The starting design is an 86-residue minibinder that rests its second and third helices, and the loop between them, against a bacterial target, AmmeMemoRadiSam system protein A.

Target sequence: MPDTDFGTTLLALARTAIAHRLGRGPAPVIPDDPRLHEKGATFITLAKDGELRGCIGSLRRSRELGEDVIHNALAAAFEDSRFEPLAPEELGAVAIEVSILSEPEFLDFFGEEELLAQLRPGEDGLIIFSGCHSATFLPQVWEQLPEPRQFLAALKHKAGLPTNREVVELMAARYHVEKFKETEREPS

Starting binder sequence: MTEEEILEEMEKYFNIIQKYFPDMSKDEIIDEFKEFAKQVIGAGLTYYVDDDDDDEKSLLERLLKMLKWFYRLMMQRFRRKLKAKQ

The predicted pose of the binder on its target:
């Protein structure tokens, strides 16, 4: 009910920011909603004709949520090195998705087998760390690595940790991603 | 919780940890916690910055959260020591 308004607000911030940079509208204004002013981490995904057109996000909760949406929307549209900067003619052809990363939940486990048992394939984003070694996988990595053992081994490799034996003081936290996607293919 | 209550709770955790690790001074435990907090912040689990939305109480609440995580890590270390003796 009213919570669809929050998703609509996030999507409008992203679109307004991009449009404004292209000279096609007013500057985005972040509403007073307290949730927009708490620290958050987001990803902005642009799709064109069903294909990836840009995707930039934050893994750290260092900016206010509304600011992070605006920042990442501009980065996804104009600063994703995989793609040319978005042209004004493309504005009406892109669909925007805003993803919000939840606050990480520190995991309690004794040994890596207990960690593996807690993982929820297809759902969990996972952060691991041990000393100065750390790495994060977003939940979509499960699509490529659906088996928890393979998922954790690949994440340990990304962190620069041994994959062929248990890491004695491995620490971990999980998070989830809430997604809001535009319905722009339904103009009236 | 008030700021005073948060600080008192933090002191209780340091005292509990020291009971399980009597070879460590309180200062050594605090130093270990500081290093743990750096790892947690560096891994992106939380942040430790002052901004317009945070008061001192909110910053202390995040420190207490990290200290509770540190306590859980220290209890895991203690459990390993017990298993190694068996």
């Amino acid at each position: 009910m009213p919570d669809t308004d929050f998703g609509t607000t996030l999507l409008a911030l992203a679109r307004t920011a991009i449009a404004h940079r292209l000279g096609r509208g007013p500057a985005p204004v972040i509403p007073d909603d307290p949730r927009l002013h708490e620290k958050g981490a987001t990803f902005i995904t642009l799709a064109k004709d069903g294909e990836l057109r840009g995707c930039i996000g934050s893994l750290r909760r260092s900016r206010e949520l509304g600011e992070d949406v605006i920042h990442n929307a501009l980065a996804a549209a104009f600063e994703d090195s995989r793609f040319e900067p978005l042209a004004p003619e493309e504005l009406g052809a892109v669909a925007i998705e805003v993803s919000i990363l939840s606050e990480p939940e520190f995991l309690d486990f004794f040994g890596e087998e207990e960690l593996l048992a807690q993982l929820r394939p297809g759902e969990d984003g996972l952060i691991i760390f041990s000393g100065c070694h750390s790495a994060t996988f977003l939940p979509q990595v499960w699509e490529q690595l659906p088996e928890p053992r393979q998922f954790l081994a690949a994440l340990k490799h990304k962190a620069g940790l041994p994959t062929n034996r248990e890491v004695v003081e491995l620490m971990a936290a999980r998070y989830h991603v809430e997604k809001f996607k535009e319905t722009e293919r339904e103009p009236s | 919780m008030t700021e005073e209550e948060i600080l008192e709770e933090m002191e209780k955790y340091f005292n509990i940890i020291q009971k399980y690790f009597p070879d460590m001074s309180k200062d050594e435990i605090i130093d270990e916690f500081k290093e743990f907090a750096k790892q947690v912040i560096g891994a992106g689990l939380t942040y430790y910055v002052d901004d317009d939305d945070d008061d001192e109480k909110s910053l202390l609440e995040r420190l207490l959260k990290m200290l509770k995580w540190f306590y859980r890590l220290m209890m895991q270390r203690f459990r390993r020591k017990l298993k190694a003796k068996q």

At the center, the binder's L45 reaches from the loop to the target's P104, I127, F129 and A173. Binder residues Q39, V40 and A43 also gather around F129, while F36, W69 and R72 meet the target's F106. Farther along helix 3, the binder's R79, R80 and K83 lie against the target's F110, and R77 and R80 form salt bridges with its E169.

Every structure here is computed, and every gain or loss in binding is a prediction rather than a measurement. Each step modifies the best design so far, called the template, and is compared with it.

## Step 1: F36V

F36V is predicted to be damaging. From helix 2, the phenylalanine reaches the target's F106 and M171, whereas valine keeps no steady contact. The binder's V40 and W69 pick up contacts with those residues, but the backbone hydrogen bond from its G42 to the target's R60 disappears. Valine is probably too short to replace the ring, and F36 stays.

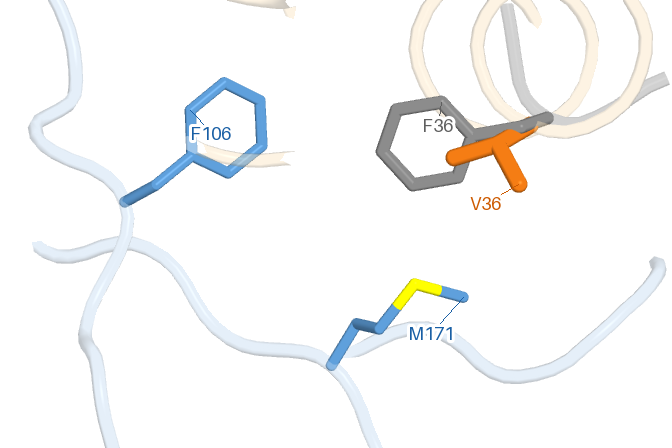
F36V beside the target's F106 and M171, with the old side chain in gray, the new one in orange and target residues in blue. Here and below, any dashes link polar atoms that lie close in one sampled model; a bond that most other predictions lack is treated as absent in the text.

## Step 2: A43W+G44E+R72L+R79W

The combination A43W+G44E+R72L+R79W scores far below the template and is dropped. In the template, A43 sits against the target's F129, G44 grazes R60 and P104, and the two helix 3 arginines cover F106, D108 and F110. The variant cannot be placed reliably on the target. Crowding where two very small residues used to be is a plausible cause, but no single change can be blamed.

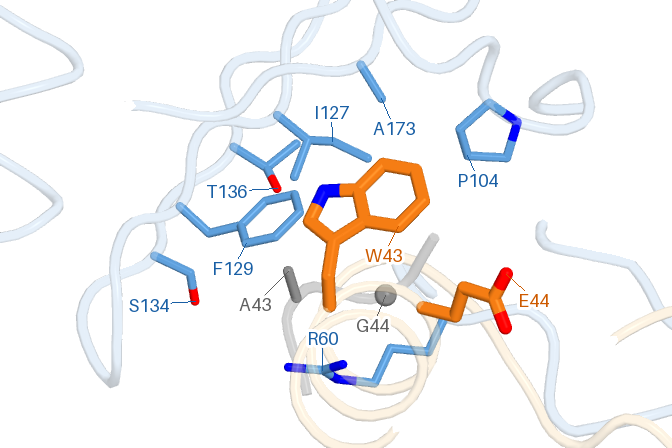
A43W and G44E, with the variant laid onto the template's pose, near target residues including R60, P104 and F129.

## Step 3: L45Y

With L45Y, the design is less likely to bind, by the model. The loop leucine fits among the target's P104, I127, F129 and A173, all nonpolar, while the tyrosine variant has no dependable pose. A longer, rigid side chain tipped with a hydroxyl may suit this patch in neither shape nor polarity. The template keeps L45.

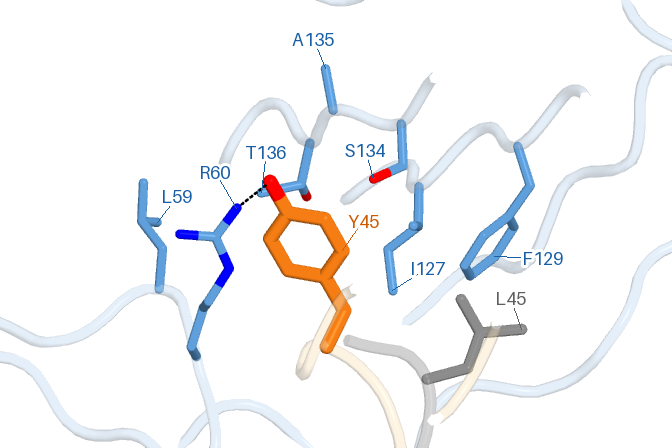
L45Y among target residues including R60, I127, F129 and T136.

## Step 4: G42E

G42E is predicted to be tolerated, with no clear gain or loss. This helix 2 position hydrogen-bonds to the target's R60 through its backbone, and glutamate does the same. No salt bridge appears despite the nearby arginine, which may be why the added charge brings nothing. The change is not carried forward.

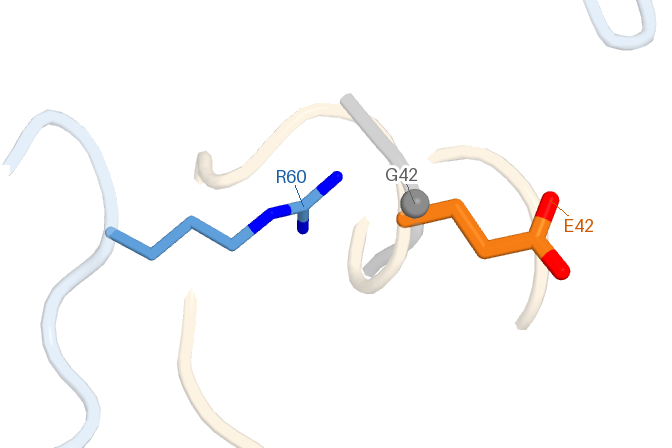
G42E next to the target's R60.

## Step 5: R79I+K83E

Together, R79I+K83E underperform in silico, so the template stands. Both original helix 3 residues lie on the target's F110, and without them the binder's placement becomes uncertain. Arginine and lysine offer an aromatic ring long aliphatic stems, and their charge complements an acidic stretch of the target. Losing either property could matter, though the two changes cannot be separated here.

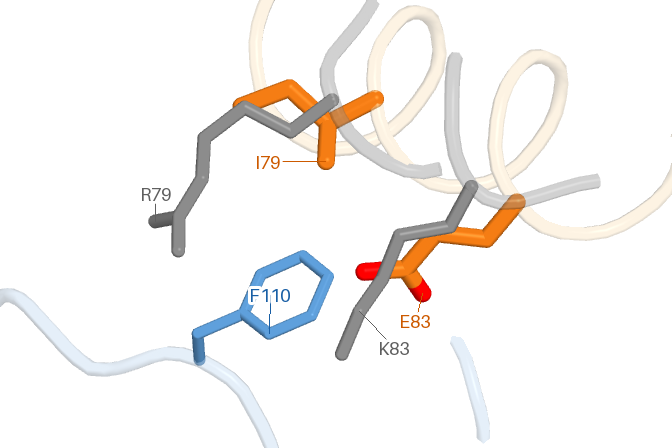
R79I and K83E beside the target's F110.

## Step 6: Q39L+L45R+R77K+K83H

Q39L+L45R+R77K+K83H brings a large predicted loss and is discarded. In the template, Q39 hydrogen-bonds to the backbone of the target's G131, L45 occupies the nonpolar patch, R77 pairs with E169 and K83 touches F110. No trustworthy arrangement emerges for the variant. Putting a charge at position 45 looks costly, in keeping with the tyrosine result, but the other changes may contribute.

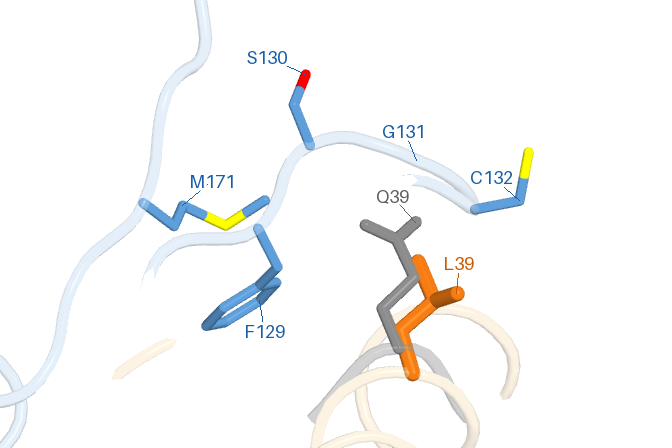
Q39L, with the variant laid onto the template's pose, near target residues including F129, G131 and M171.

## Step 7: R72L

On its own, R72L scores about level with the template. The helix 3 arginine touches the target's F106 and D108, and leucine retains only D108. The binder shifts: its F36 trades the target's M171 for F129, and the hydrogen bonds from Q39 to the target's G131 and from I41 to its R60 are lost. A positive charge at position 72 therefore seems dispensable, and this change alone does not reproduce the loss in step 2. It is not adopted.

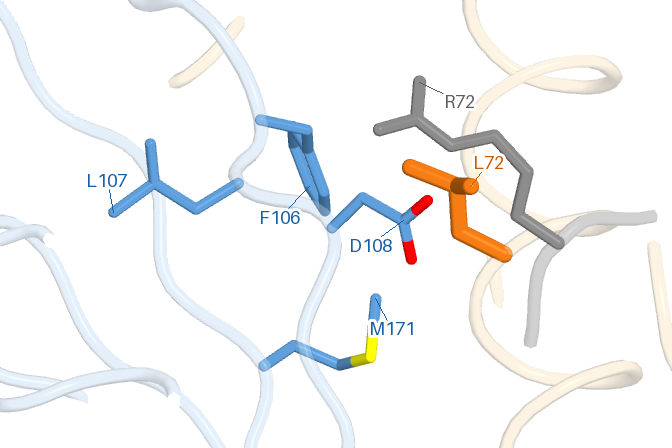
R72L with the target's F106, L107, D108 and M171.

## Step 8: G42N+R72I

G42N+R72I is predicted to be advantageous and becomes the template. In helix 2, N42 preserves the backbone hydrogen bond to the target's R60. In helix 3, I72 touches both F106 and D108 on the target, as arginine did and leucine did not. A compact nonpolar side chain may sit well against the F106 ring, but the contact partners are unchanged, and neither change is tested alone.

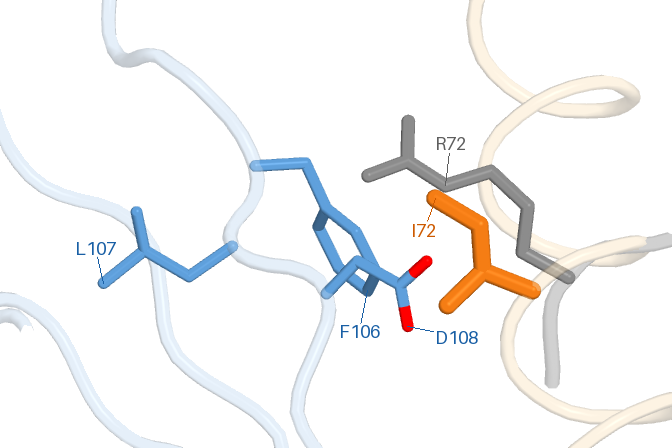
R72I against the target's F106, L107 and D108.

## Step 9: D53Q

D53Q makes little difference to predicted binding. Neither aspartate nor glutamine holds a steady target contact from this spot in the binder's acidic loop, which probably explains the indifference. Elsewhere, the binder's F36 loses touch with the target's M171 at no evident cost. D53 remains in the template.

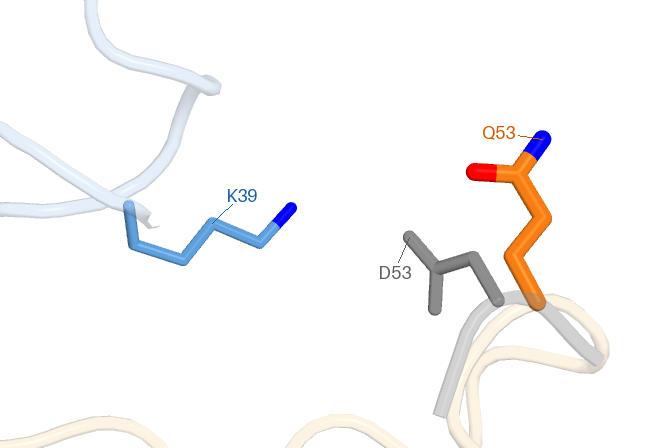
D53Q shown with the target's K39.

## Step 10: R79V

R79V scores below the template and is set aside. Valine still touches the target's F110 from helix 3, but the surroundings adjust. The binder's Q76 gains contacts with the target's D108 and F110, while R80 comes off F110 and L45 comes off F106. Every variant that replaces R79 has now lost ground, and this one isolates the position. Arginine's reach or charge seems to supply something that merely touching the ring does not.

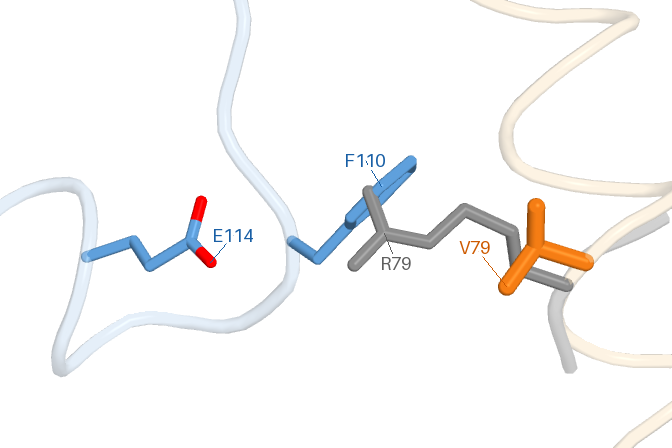
R79V near the target's F110 and E114.

## Step 11: N42D+Y47Q

The pair N42D+Y47Q gives a predicted loss, and neither change is kept. D42 maintains the backbone hydrogen bond to the target's R60, and Q47, in the loop, rests on the target's K39 as tyrosine did. The contacts do not explain the result. Glutamine may offer the lysine a poorer packing surface, or the new negative charge may be unfavorable.

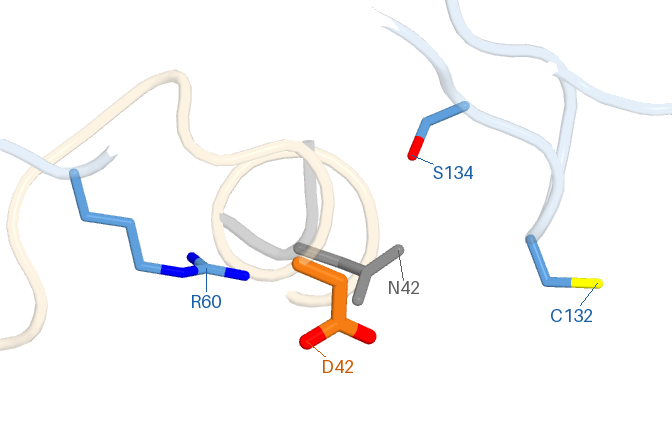
N42D with the target's R60, C132 and S134.

## Step 12: F36L+I41L+T46I+K65R

By the model, F36L+I41L+T46I+K65R makes the design far less likely to bind. In the template, F36 spans the target's F106, F129 and M171, the I41 backbone bonds to R60, T46 skims R61 and K65 forms a salt bridge with E103. The variant's position is too uncertain to show which contacts survive. Step 1 makes the missing F36 ring a suspect, without clearing the other changes. The template is unchanged.

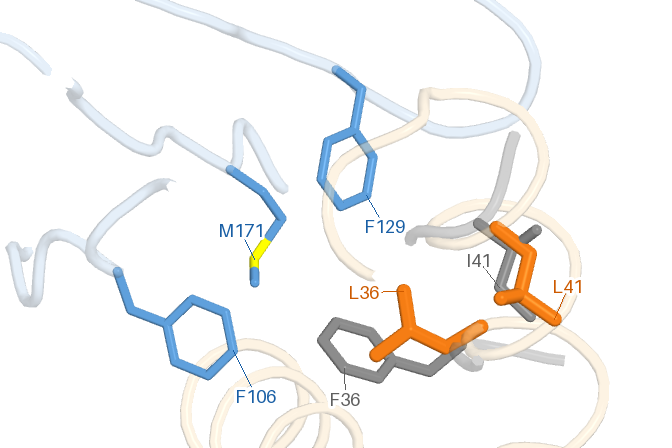
F36L and I41L shown with the target's F106, F129 and M171.

## Step 13: S58E

S58E outperforms the template in silico and is carried forward. Neither side chain makes steady contact with the target from this early part of helix 3, so the interface offers no explanation. Glutamate generally favors helices more than serine does, and the benefit may lie within the binder's own fold.

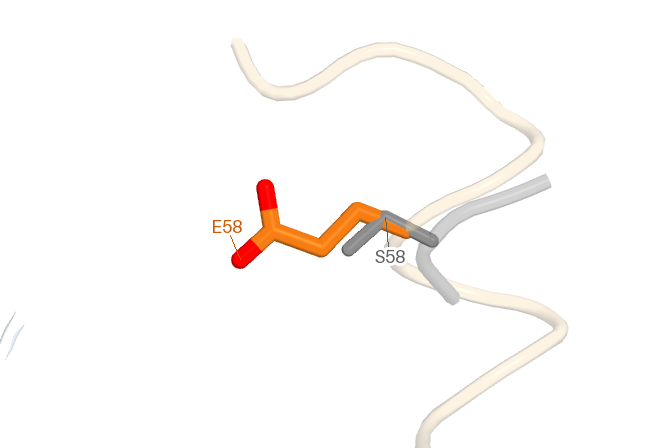
S58E on the binder, with no target residue close enough to be drawn.

## Step 14: I41W

For I41W, the prediction is a loss. The backbone hydrogen bond from this helix 2 position to the target's R60 survives, but the large ring adds no contact. Meanwhile, the binder's Q39 loses its hydrogen bond to the target's G131, and L45 exchanges F106 for P104. The extra bulk may disturb how this segment sits, and I41 is retained.

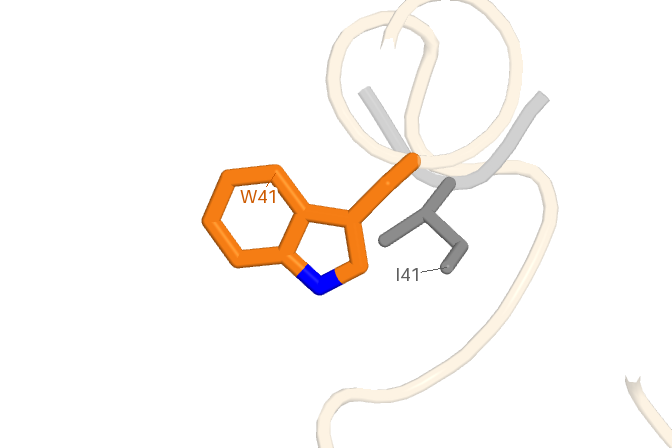
I41W on the binder, with no target residue near enough to appear.

## Step 15: L73A

L73A yields a predicted gain and joins the template. Alanine still touches the target's M171 from helix 3, and the binder's Q76 now packs against F109. A smaller side chain may let the helix settle more comfortably. The bond from the binder's Q39 to the target's G131 is lost here too, suggesting that it is not essential and does not by itself explain step 14.

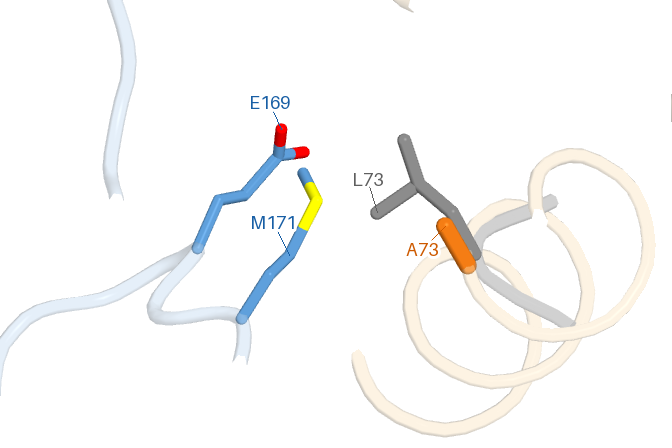
L73A beside the target's E169 and M171.

## Step 16: V40A+T46M+Y47P+D54E

V40A+T46M+Y47P+D54E scores above the template, and all four changes are kept. In helix 2, A40 only brushes the target's F129, where valine packed against it. In the loop, M46 gains a light touch on the target's R61, P47 meets R61 as well as K39, and position 54 still has no steady contact. Elsewhere, the binder's Q76 gains a hydrogen bond to the target's D108, while R79 loses a salt bridge it had formed with E114. Proline may hold the loop in a useful shape, but the credit belongs to the set.

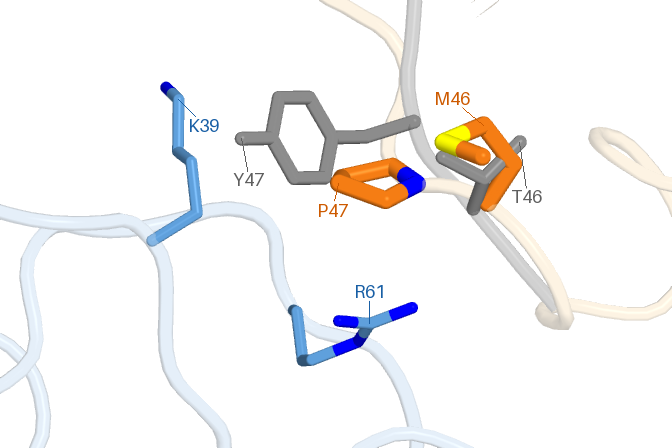
Y47P and T46M next to the target's K39 and R61.

## The resulting design

The best design overall carries V40A+G42N+T46M+Y47P+D54E+S58E+R72I+L73A. It scores far above the start, and its interface is predicted with confidence.

Final binder sequence: MTEEEILEEMEKYFNIIQKYFPDMSKDEIIDEFKEFAKQAINAGLMPYVDDDDEDEKELLERLLKMLKWFYIAMMQRFRRKLKAKQ

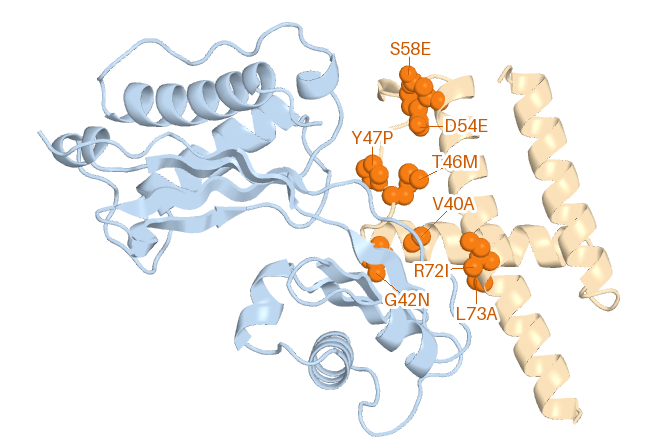
The whole final complex, with the target in pale blue, the binder in pale orange and side chains that differ from the start as orange spheres.

## What this target wants

The predictions favor a closely fitted nonpolar center. The binder's F36 supplies an aromatic ring across the target's F106, F129 and M171, and L45 supplies an aliphatic side chain for F106, I127, F129 and A173. Binder residues W69 and I72 add to the packing on F106. Beside these larger groups, alanine suffices at positions 43 and 73, and at 73 it is preferred to leucine.

Around that center, the favored design uses its backbone at 41, 42 and 45 to hydrogen-bond with the target's R60 and R61, and rests P47 on K39 and R61. Helix 3 presents long polar and basic side chains: K65 for the target's E103, Q76 for D108 and the F109 backbone, R77 and R80 for E169, and R79, R80 and K83 for F110.

The predictions argue against shrinking the binder's F36, putting a bulky polar residue at 45, replacing R79 with a short nonpolar one, or placing tryptophan at 41. They favor keeping the anchoring side chains and adjusting the residues around them, including positions such as 58 that make no steady contact with the target.